# Designing an antibody Fv against a bacterial ribosomal subunit interface protein

How does an antibody grip a surface where acidic side chains sit among tyrosines and small alanines? Covering the nonpolar parts sheds water favorably, but a covered charge generally needs a partner. This site on a bacterial ribosomal subunit interface protein poses both demands at once. Every structure and outcome here is a computed prediction rather than a measurement.

Target sequence: MRTNIKATGVELTAALKAYVDDKMSMLDKFVGGYEDVYADVEIGKRTKHHKTGDWFFAEANLYLSGRAARQVNEEADLYAAIDKMKDGLAALVRNREKRKNTLFRRGARRIKNFFRPGD

Starting Fv: VH: QVQLVQSGAEVKKPGASVKVSCRASGYTITNTGISWVRQAPGQGLEWMGWILGGRDFPDYSQKLQGRVTMTTDTSTNTVYMELRTLQSDDTAVYYCAREPFPTTENGEGGAFDVWGQGTTVTVSS VL: DVVMTQSPLSLPVTLGQPASISCRSSQSLLLNGENYYLNWFQQGPGQSPRRLIYKASNRASGVPDRFSGSGSGTDFTLKISRVEAEDVGVYYCMQDVTTPYTFGGGTKVEIK

This is the structural model for those sequences.
Amino acid sequence: MRTNIKATGVELTAALKAYVDDKMSMLDKFVGGYEDVYADVEIGKRTKHHKTGDWFFAEANLYLSGRAARQVNEEADLYAAIDKMKDGLAALVRNREKRKNTLFRRGARRIKNFFRPGD
Amino acid sequence: QVQLVQSGAEVKKPGASVKVSCRASGYTITNTGISWVRQAPGQGLEWMGWILGGRDFPDYSQKLQGRVTMTTDTSTNTVYMELRTLQSDDTAVYYCAREPFPTTENGEGGAFDVWGQGTTVTVSS
Amino acid sequence: DVVMTQSPLSLPVTLGQPASISCRSSQSLLLNGENYYLNWFQQGPGQSPRRLIYKASNRASGVPDRFSGSGSGTDFTLKISRVEAEDVGVYYCMQDVTTPYTFGGGTKVEIK
Repeated sequence: MRTNIKATGVELTAALKAYVDDKMSMLDKFVGGYEDVYADVEIGKRTKHHKTGDWFFAEANLYLSGRAARQVNEEADLYAAIDKMKDGLAALVRNREKRKNTLFRRGARRIKNFFRPGD
Repeated sequence: QVQLVQSGAEVKKPGASVKVSCRASGYTITNTGISWVRQAPGQGLEWMGWILGGRDFPDYSQKLQGRVTMTTDTSTNTVYMELRTLQSDDTAVYYCAREPFPTTENGEGGAFDVWGQGTTVTVSS
Repeated sequence: DVVMTQSPLSLPVTLGQPASISCRSSQSLLLNGENYYLNWFQQGPGQSPRRLIYKASNRASGVPDRFSGSGSGTDFTLKISRVEAEDVGVYYCMQDVTTPYTFGGGTKVEIK
């Protein structure tokens, strides 16, 4: 999928860009039923006021037919944050299908921040 | 201090394989890229490929695809490059070089801030 | 592949005088609208390369301030303001905007 990448507190090297693109491409098989699929990904380093050492984050907004799913992960390892961000997005897309199937029952648990209109 | 120390010189016959090691000290190879670059006698520099330390995520030059394998061993902080089916035009000095983790605190980005000392591989019949 | 073209191939210089090396790329080295991913290396006789300049104009740690890099887009320059004897060797530019990473052909700097 088309992926726009921003780096904050780290430099976006060719290697880091390739890693993000590879992880996002693993989602292609789950999003084939949507139009206008793309993602905005931010990766980087945060200052952790309450923890020792460097902390890294990966944040994505995945746009599926004009709706957005957002995932944020923080880890002590930048590549681990990217991995977990991809896994979280995969779960959000899968849970959309489960949510459709259970919406009929009323009282189905609302999945917070699943998709947002017009983001 | 950050160093990359490579294995010693090798003499090989055509058709053989060579495996060169690159041991890092002064930092952990996890989260950093290691490239391999070679230089034939009297020639310029040629990028062979890279691998992301601690991840099974290599990328090889198309010229060498199918003949080269790069691996990492995080327990020994070492990167390996294996070149198979050697030919006489594979005679070169082989370097490992790292990409620094590009943090704003260090102020450095770009590639190949540290190079290994080089490993001479001679392929002769 | 991004083709990197250096000139001159050979650069005889007089000690204490300036030197200038040109590098041109076959496509823009701008990544994500932010930085030009062009590096300069020096390789002394019998030595490994060492980095002088990264991201077109940033001097690497420990590199004397007589070295400077400039340029944008596809045209880049390395300058040595006052050549010293230790500056002999072959200079390479390299792009790291996309794989495969590619080097210029080299510029041999020699003292006259």

Antibody residues are marked heavy or light and numbered sequentially along each chain. At the start, the heavy chain's CDR-H2 loop lies against the target helices carrying Tyr19 and Tyr79, while CDR-H3 and the light chain meet the target loop around Glu11. Each variant is made from, and compared with, the best design so far, called the template.

1. Should I prioritize heavy p.Arg55His when choosing which binders to make? No, predicted binding falls, so the template stays. Heavy Arg55, in CDR-H2, forms salt bridges with target Asp77 and Asp83 and rests against target Tyr79. The variant has no reliable modelled pose. Histidine is shorter and mostly uncharged, which probably makes it a poor partner for those aspartates.

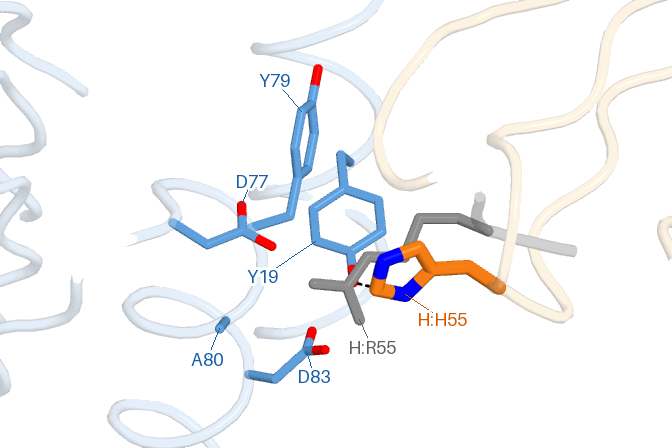
Heavy p.Arg55His, with the old side chain in gray, the new in orange, and target Tyr19, Asp77, Tyr79 and Asp83 in blue. In every panel, a dashed line is a polar contact in that particular model; the text counts only contacts that most of the models share.

2. What does heavy p.Thr104Ser do to affinity for the target? It raises predicted affinity, and the variant becomes the template. In CDR-H3, threonine only grazes target Gly9, and serine makes no lasting contact. Nearby, heavy Pro102 gains packing against target Leu16, but the contacts at the changed position do not explain the improvement.

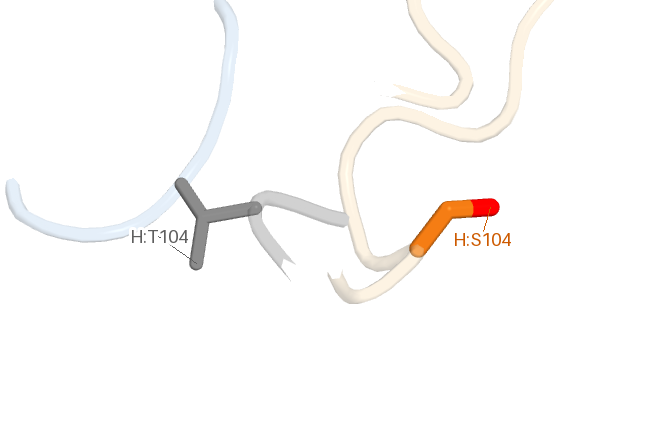
Heavy p.Thr104Ser, with the old binder laid onto the new pose and no target residue near enough to draw.

3. What's heavy p.Pro100Val likely to do to binding? It is predicted to diminish it sharply, and the change is dropped. This CDR-H3 proline only brushes target Thr13, yet the variant cannot be placed with confidence. Proline restricts the backbone, so its value may lie in shaping the loop for its neighbors.

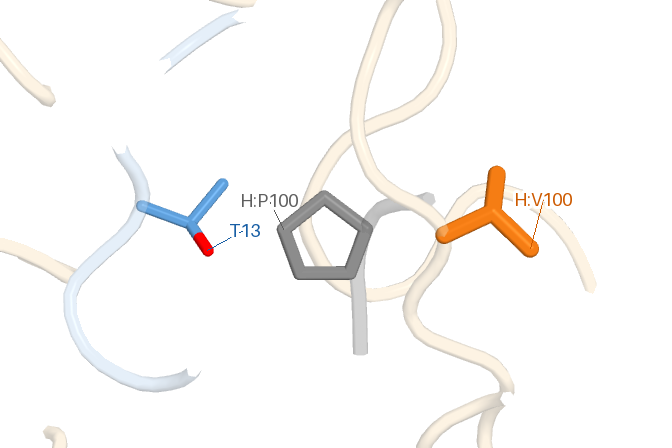
Heavy p.Pro100Val beside target Thr13.

4. Would swapping the template for heavy p.Leu52Tyr/p.Arg55Phe/p.Gly109Asn improve our hit? No, it is a large predicted setback. In the template, heavy Leu52 and Arg55 both lie against target Tyr19 and Tyr79, and heavy Gly109 in CDR-H3 skims target Glu11. No dependable pose emerges. Phenylalanine cannot replace the arginine's salt bridges, and the new rings may crowd the tyrosines, but no single change can be blamed.

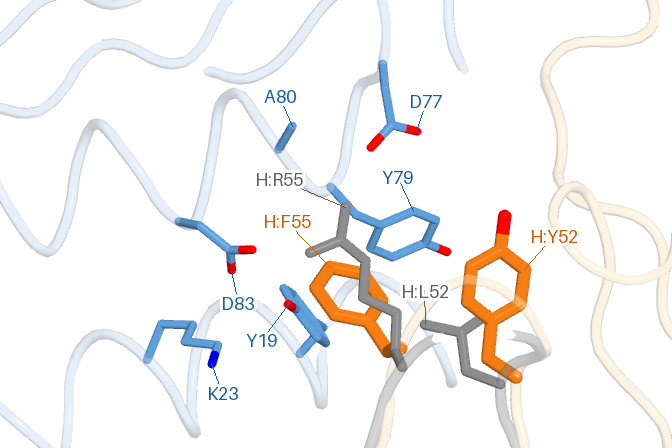
Heavy p.Leu52Tyr/p.Arg55Phe, laid onto the earlier design's pose, near target Tyr19, Asp77, Tyr79 and Asp83.

5. Should I put heavy p.Leu52Ile/p.Pro102Trp/p.Thr103Tyr high on the list to make? No, predicted binding falls steeply, and the pose becomes uncertain. Heavy Leu52 contacts the target tyrosines, heavy Pro102 shares a backbone hydrogen bond with target Glu11 and touches Leu16, and heavy Thr103 meets target Phe56. Adjacent bulky rings could distort CDR-H3, though the changes are not tested separately.

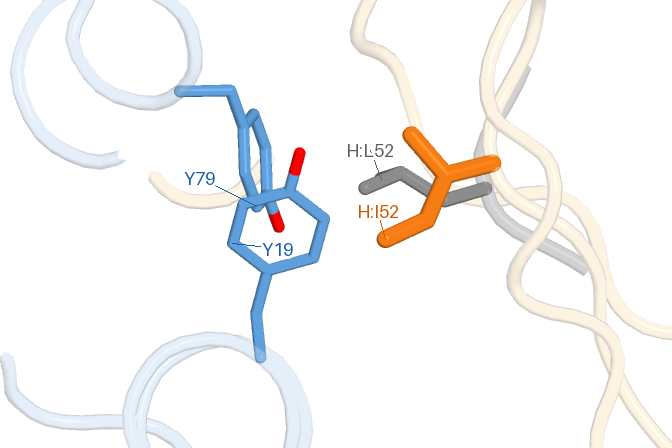
Heavy p.Leu52Ile with target Tyr19 and Tyr79.

6. What does light p.Tyr37Arg do to affinity? It raises it in the prediction, and the change joins the template. The CDR-L1 tyrosine lies against target Glu11 and hydrogen-bonds to it, whereas arginine forms a salt bridge. A positive partner plausibly suits this carboxylate better than a neutral hydroxyl does. Light Leu31 also picks up contact with target Thr13.

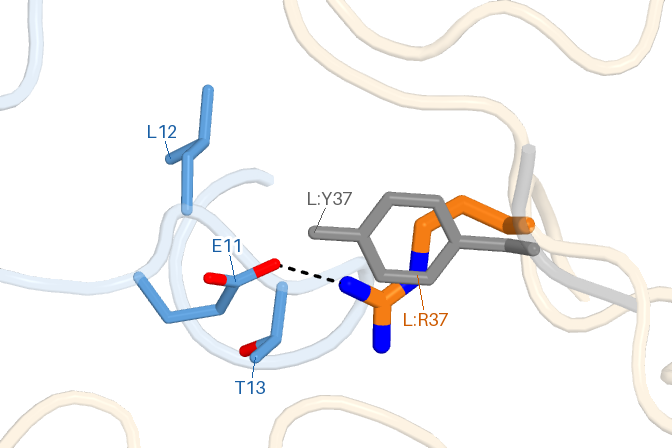
Light p.Tyr37Arg with target Glu11, Leu12 and Thr13.

7. What's light p.Leu31Tyr likely to do to binding? Diminish it, according to the prediction, so leucine stays. This CDR-L1 position trades packing against target Thr13 for packing against target Leu12. That exchange alone does not explain the loss.

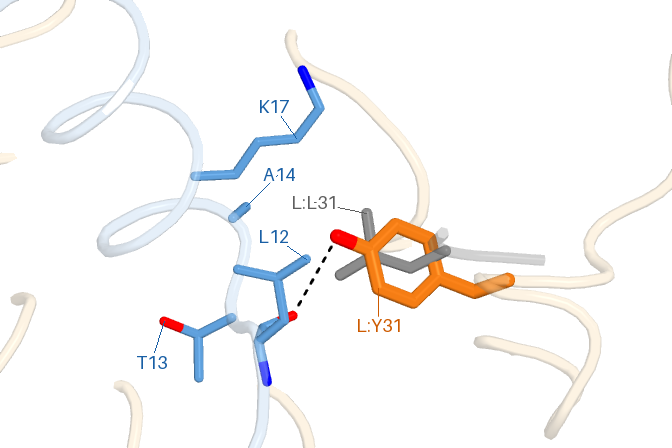
Light p.Leu31Tyr with target Leu12, Thr13, Ala14 and Lys17.

8. Would replacing the template with heavy p.Gly33Leu/p.Leu52Ile/p.Ser104Thr improve our hit? Yes, it is a predicted improvement, and all three changes carry forward. Heavy Leu33 in CDR-H1 reaches target Ala15, where glycine has no stable contact. Heavy Ile52 keeps target Tyr79 but loses Tyr19, and the restored heavy Thr104 now lies along target Gly9, Val10 and Glu11. Heavy Asn31 and Phe101 gain packing, while heavy Thr103, light Leu31 and light Tyr101 lose some. Better nonpolar fit may be responsible, but the credit belongs to the set.

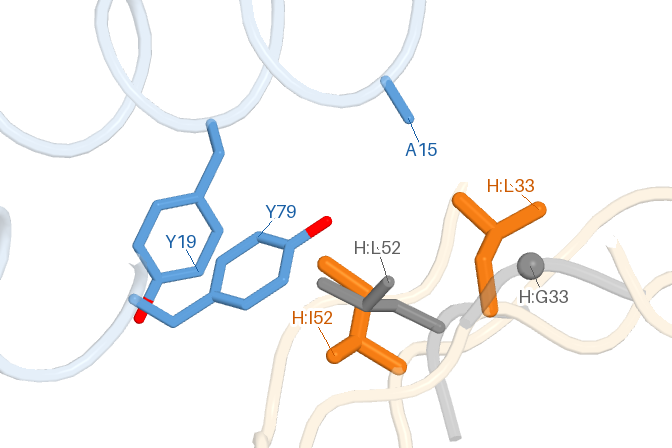
Heavy p.Gly33Leu/p.Leu52Ile with target Ala15, Tyr19 and Tyr79.

9. Should I prioritize heavy p.Phe57Val? No, modelled binding falls, and phenylalanine stays. Its ring, in CDR-H2, spans Ala18, Tyr19 and Asp22 on a target helix, while valine reaches only Asp22. The smaller side chain probably leaves useful nonpolar surface uncovered.

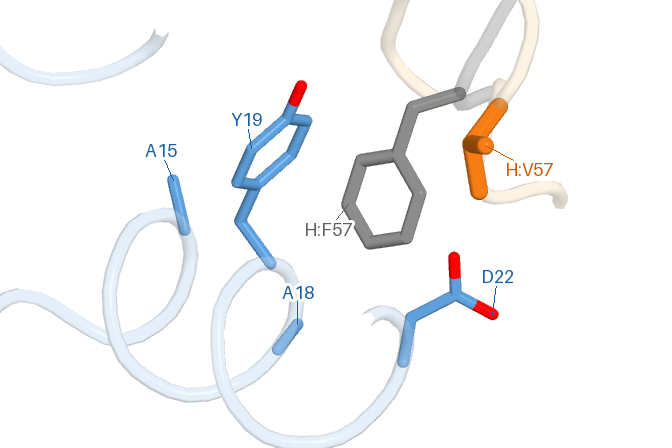
Heavy p.Phe57Val with target Ala15, Ala18, Tyr19 and Asp22.

10. What does heavy p.Arg55Lys do to affinity? Nothing meaningful: predicted affinity holds steady, and the template keeps arginine. Lysine retains the salt bridge to target Asp83 but gives up the one to Asp77 and the packing against both tyrosines. Elsewhere, light Lys55 gains packing with target Glu11. A long, positive side chain may matter more here than arginine's full set of contacts.

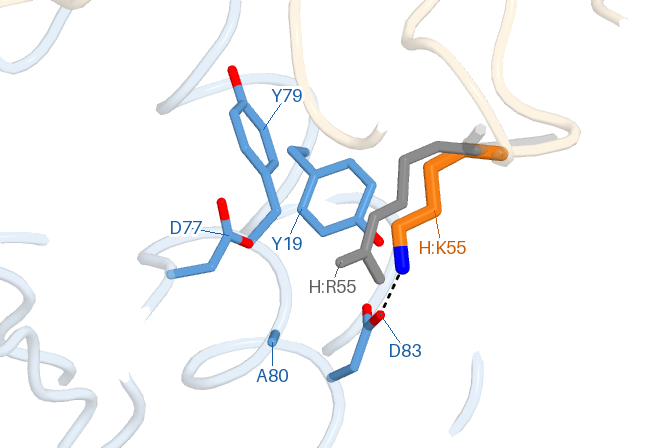
Heavy p.Arg55Lys with target Tyr19, Asp77, Tyr79 and Asp83.

11. What's heavy p.Leu33Asp/p.Arg55Asp with light p.Lys55Arg likely to do to binding? The prediction is a severe loss, with no trustworthy pose. One aspartate replaces the leucine covering target Ala15, and the other would face target Asp77 and Asp83, turning attraction into repulsion. Both seem likelier culprits than the CDR-L2 change, which preserves the charge that pairs with target Glu11, but none is isolated.

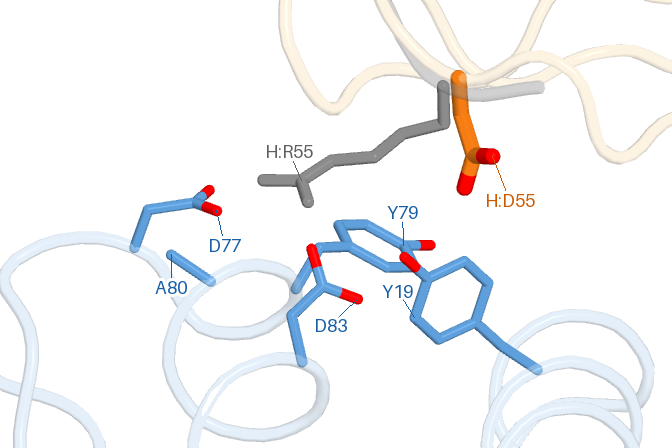
Heavy p.Arg55Asp, laid onto the earlier design's pose, near target Tyr19, Asp77, Tyr79 and Asp83.

12. Would swapping the template for heavy p.Arg55Met improve our hit? No, it is a major computed setback, leaving no convincing placement on the target. Methionine is long and flexible like lysine, but cannot form salt bridges with target Asp77 or Asp83. Taken with the histidine and lysine variants, this points to positive charge as the property that counts.

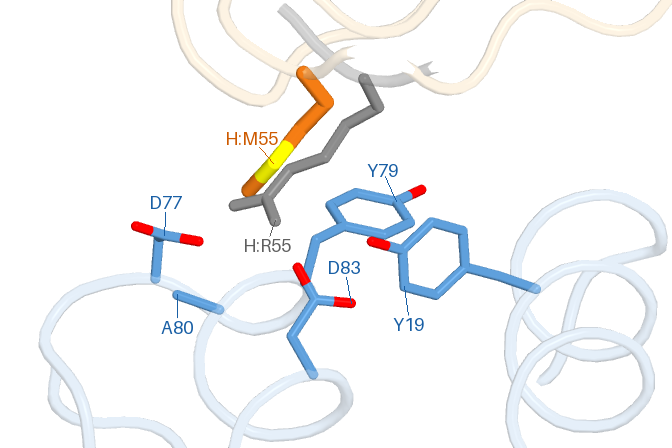
Heavy p.Arg55Met with target Tyr19, Asp77, Tyr79 and Asp83.

13. Does heavy p.Asn31Ala/p.Arg55Val/p.Glu105Asp deserve priority? No, predicted binding drops far, and the pose is unresolved. In the template, heavy Asn31 in CDR-H1 hydrogen-bonds to target Asp77, heavy Arg55 pairs with that same aspartate and Asp83, and heavy Glu105 in CDR-H3 pairs with target Lys45. Losing the arginine's charge might suffice, so we learn little about the other changes.

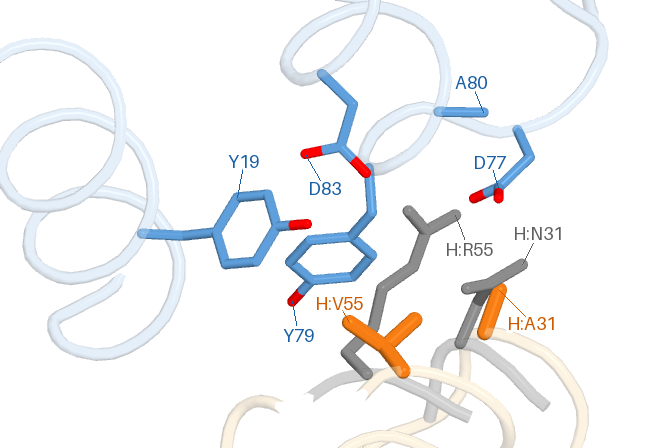
Heavy p.Asn31Ala/p.Arg55Val with target Tyr19, Asp77, Tyr79 and Asp83.

14. What does heavy p.Leu33Ala/p.Glu105Asp with light p.Tyr101Arg do to affinity? It lowers modelled affinity greatly, and the template stands. Heavy Ala33 scarcely reaches target Ala15, and heavy Asp105 loses the salt bridge to target Lys45. Light position 101, in CDR-L3, only grazes target Ala14 either way. Other contacts also go, including a hydrogen bond from light Asn32 to the backbone of target Leu12. Both heavy changes shorten a side chain, so lost reach is a plausible shared cause.

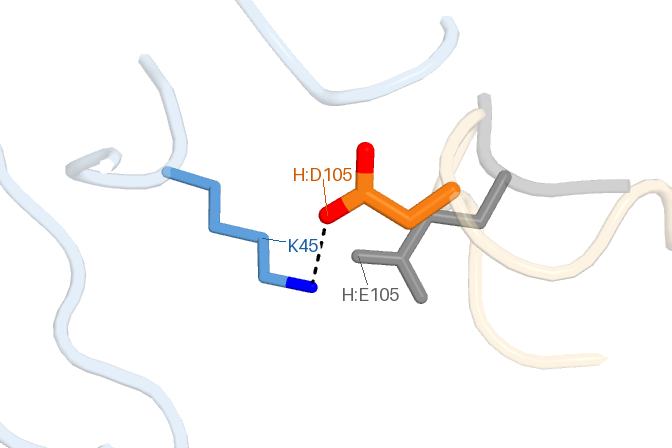
Heavy p.Glu105Asp with target Lys45.

15. What's light p.Leu31Phe likely to do to binding? Likely nothing, as predicted binding is about the same, and the template is unchanged. Leucine hardly meets target Leu12, whereas phenylalanine covers Leu12, Thr13, Ala14 and Lys17. Losses elsewhere may offset this, including the heavy Glu105 salt bridge and the light Asn32 hydrogen bond. Tyrosine's poorer showing could reflect its hydroxyl, though that variant has a different template.

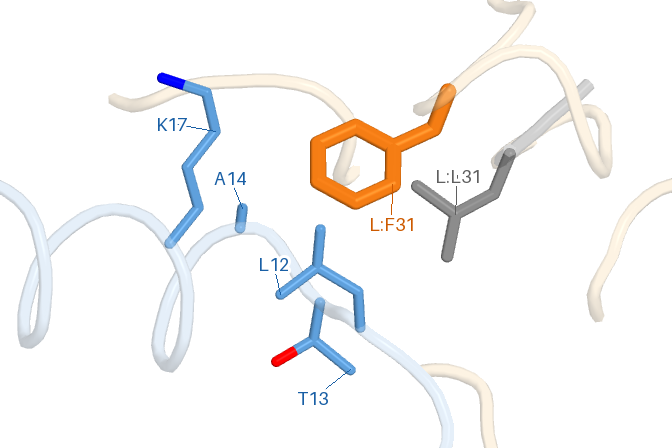
Light p.Leu31Phe with target Leu12, Thr13, Ala14 and Lys17.

16. Would moving to heavy p.Thr103Ile with light p.Leu31Phe/p.Pro100Arg improve our hit? Yes, predicted binding improves, and this becomes the template. Heavy Thr103 only skims target Gly9 and Glu11, while isoleucine rests against target Lys45, whose long hydrocarbon stem can suit a nonpolar neighbor. Light Phe31 covers the same patch as in the previous variant, and light position 100 in CDR-L3 has no lasting contact before or after. Heavy Thr104 gains a backbone hydrogen bond with target Gly9, and light Thr99 meets target Ala14. Since phenylalanine alone is neutral, the gain probably needs at least one of its companions.

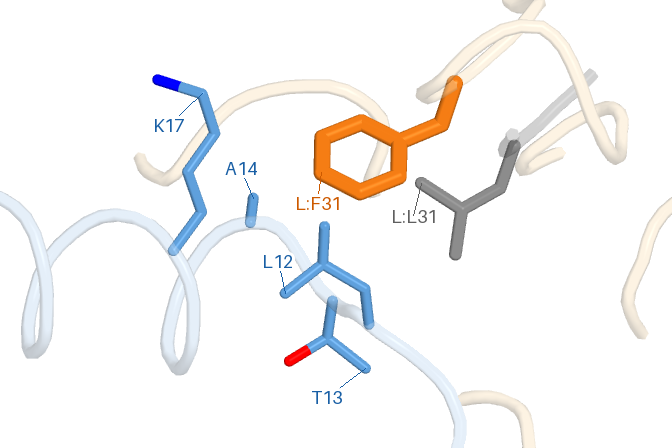
Light p.Leu31Phe beside target Leu12, Thr13, Ala14 and Lys17.

17. Should I prioritize heavy p.Leu33Lys/p.Phe101Trp with light p.Phe31Met? No, expected binding falls sharply, and no reliable pose is found. Lysine would bring a charge to target Ala15, tryptophan may crowd the spot where heavy Phe101 meets target Phe56 and Leu78, and methionine removes the ring lying over target Leu12 and its neighbors. Any of these could contribute.

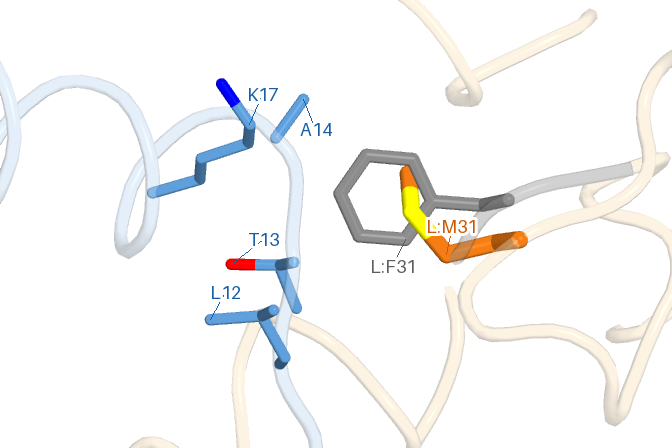
Light p.Phe31Met, laid onto the earlier design's pose, near target Leu12, Thr13, Ala14 and Lys17.

The best design is variant 16, predicted to bind far better than the start and modelled with a confident interface. It carries heavy p.Gly33Leu/p.Leu52Ile/p.Thr103Ile and light p.Leu31Phe/p.Tyr37Arg/p.Pro100Arg, with heavy position 104 back at threonine.

Final Fv: VH: QVQLVQSGAEVKKPGASVKVSCRASGYTITNTLISWVRQAPGQGLEWMGWIIGGRDFPDYSQKLQGRVTMTTDTSTNTVYMELRTLQSDDTAVYYCAREPFPITENGEGGAFDVWGQGTTVTVSS VL: DVVMTQSPLSLPVTLGQPASISCRSSQSLLFNGENYRLNWFQQGPGQSPRRLIYKASNRASGVPDRFSGSGSGTDFTLKISRVEAEDVGVYYCMQDVTTRYTFGGGTKVEIK

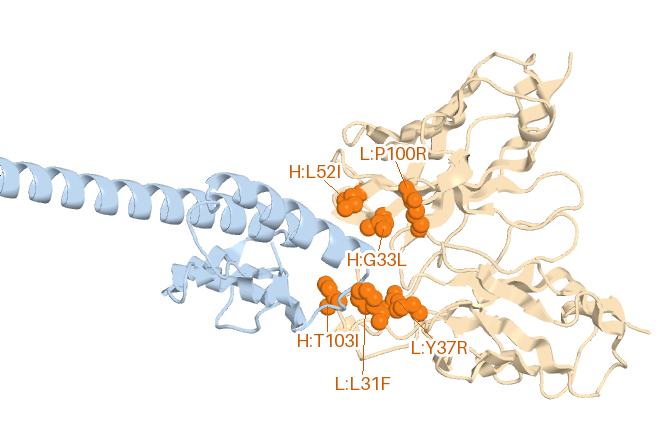
The final complex, with the target in pale blue, the binder in pale orange and side chains that differ from the start as orange spheres.

So what does this target want from a binder? The predictions favor positive partners for its acids: arginine or lysine at heavy 55, facing target Asp77 and Asp83, and arginine at light 37, joining light Lys55 at target Glu11. They also favor a broad ring at heavy 57 over target Ala18 and Tyr19, and proline at heavy 100, probably for loop shape.

Other preferences rest on combined changes and are less certain. The best model has aliphatic side chains at heavy 33, 52 and 103, against target Ala15, the tyrosine pair and Lys45 respectively. Heavy Phe101 meets target Phe56 and Leu78, heavy Pro102 and Thr104 bond to the target loop's backbone, and heavy Glu105 reaches target Lys45. Phenylalanine fits at light 31 but brings no predicted gain alone.

The predictions argue against removing the positive charge at heavy 55, putting valine at heavy 57 or 100, or placing tyrosine at light 31. More tentatively, they disfavor a charge at heavy 33, a shorter acid at heavy 105 and bulkier rings in CDR-H3.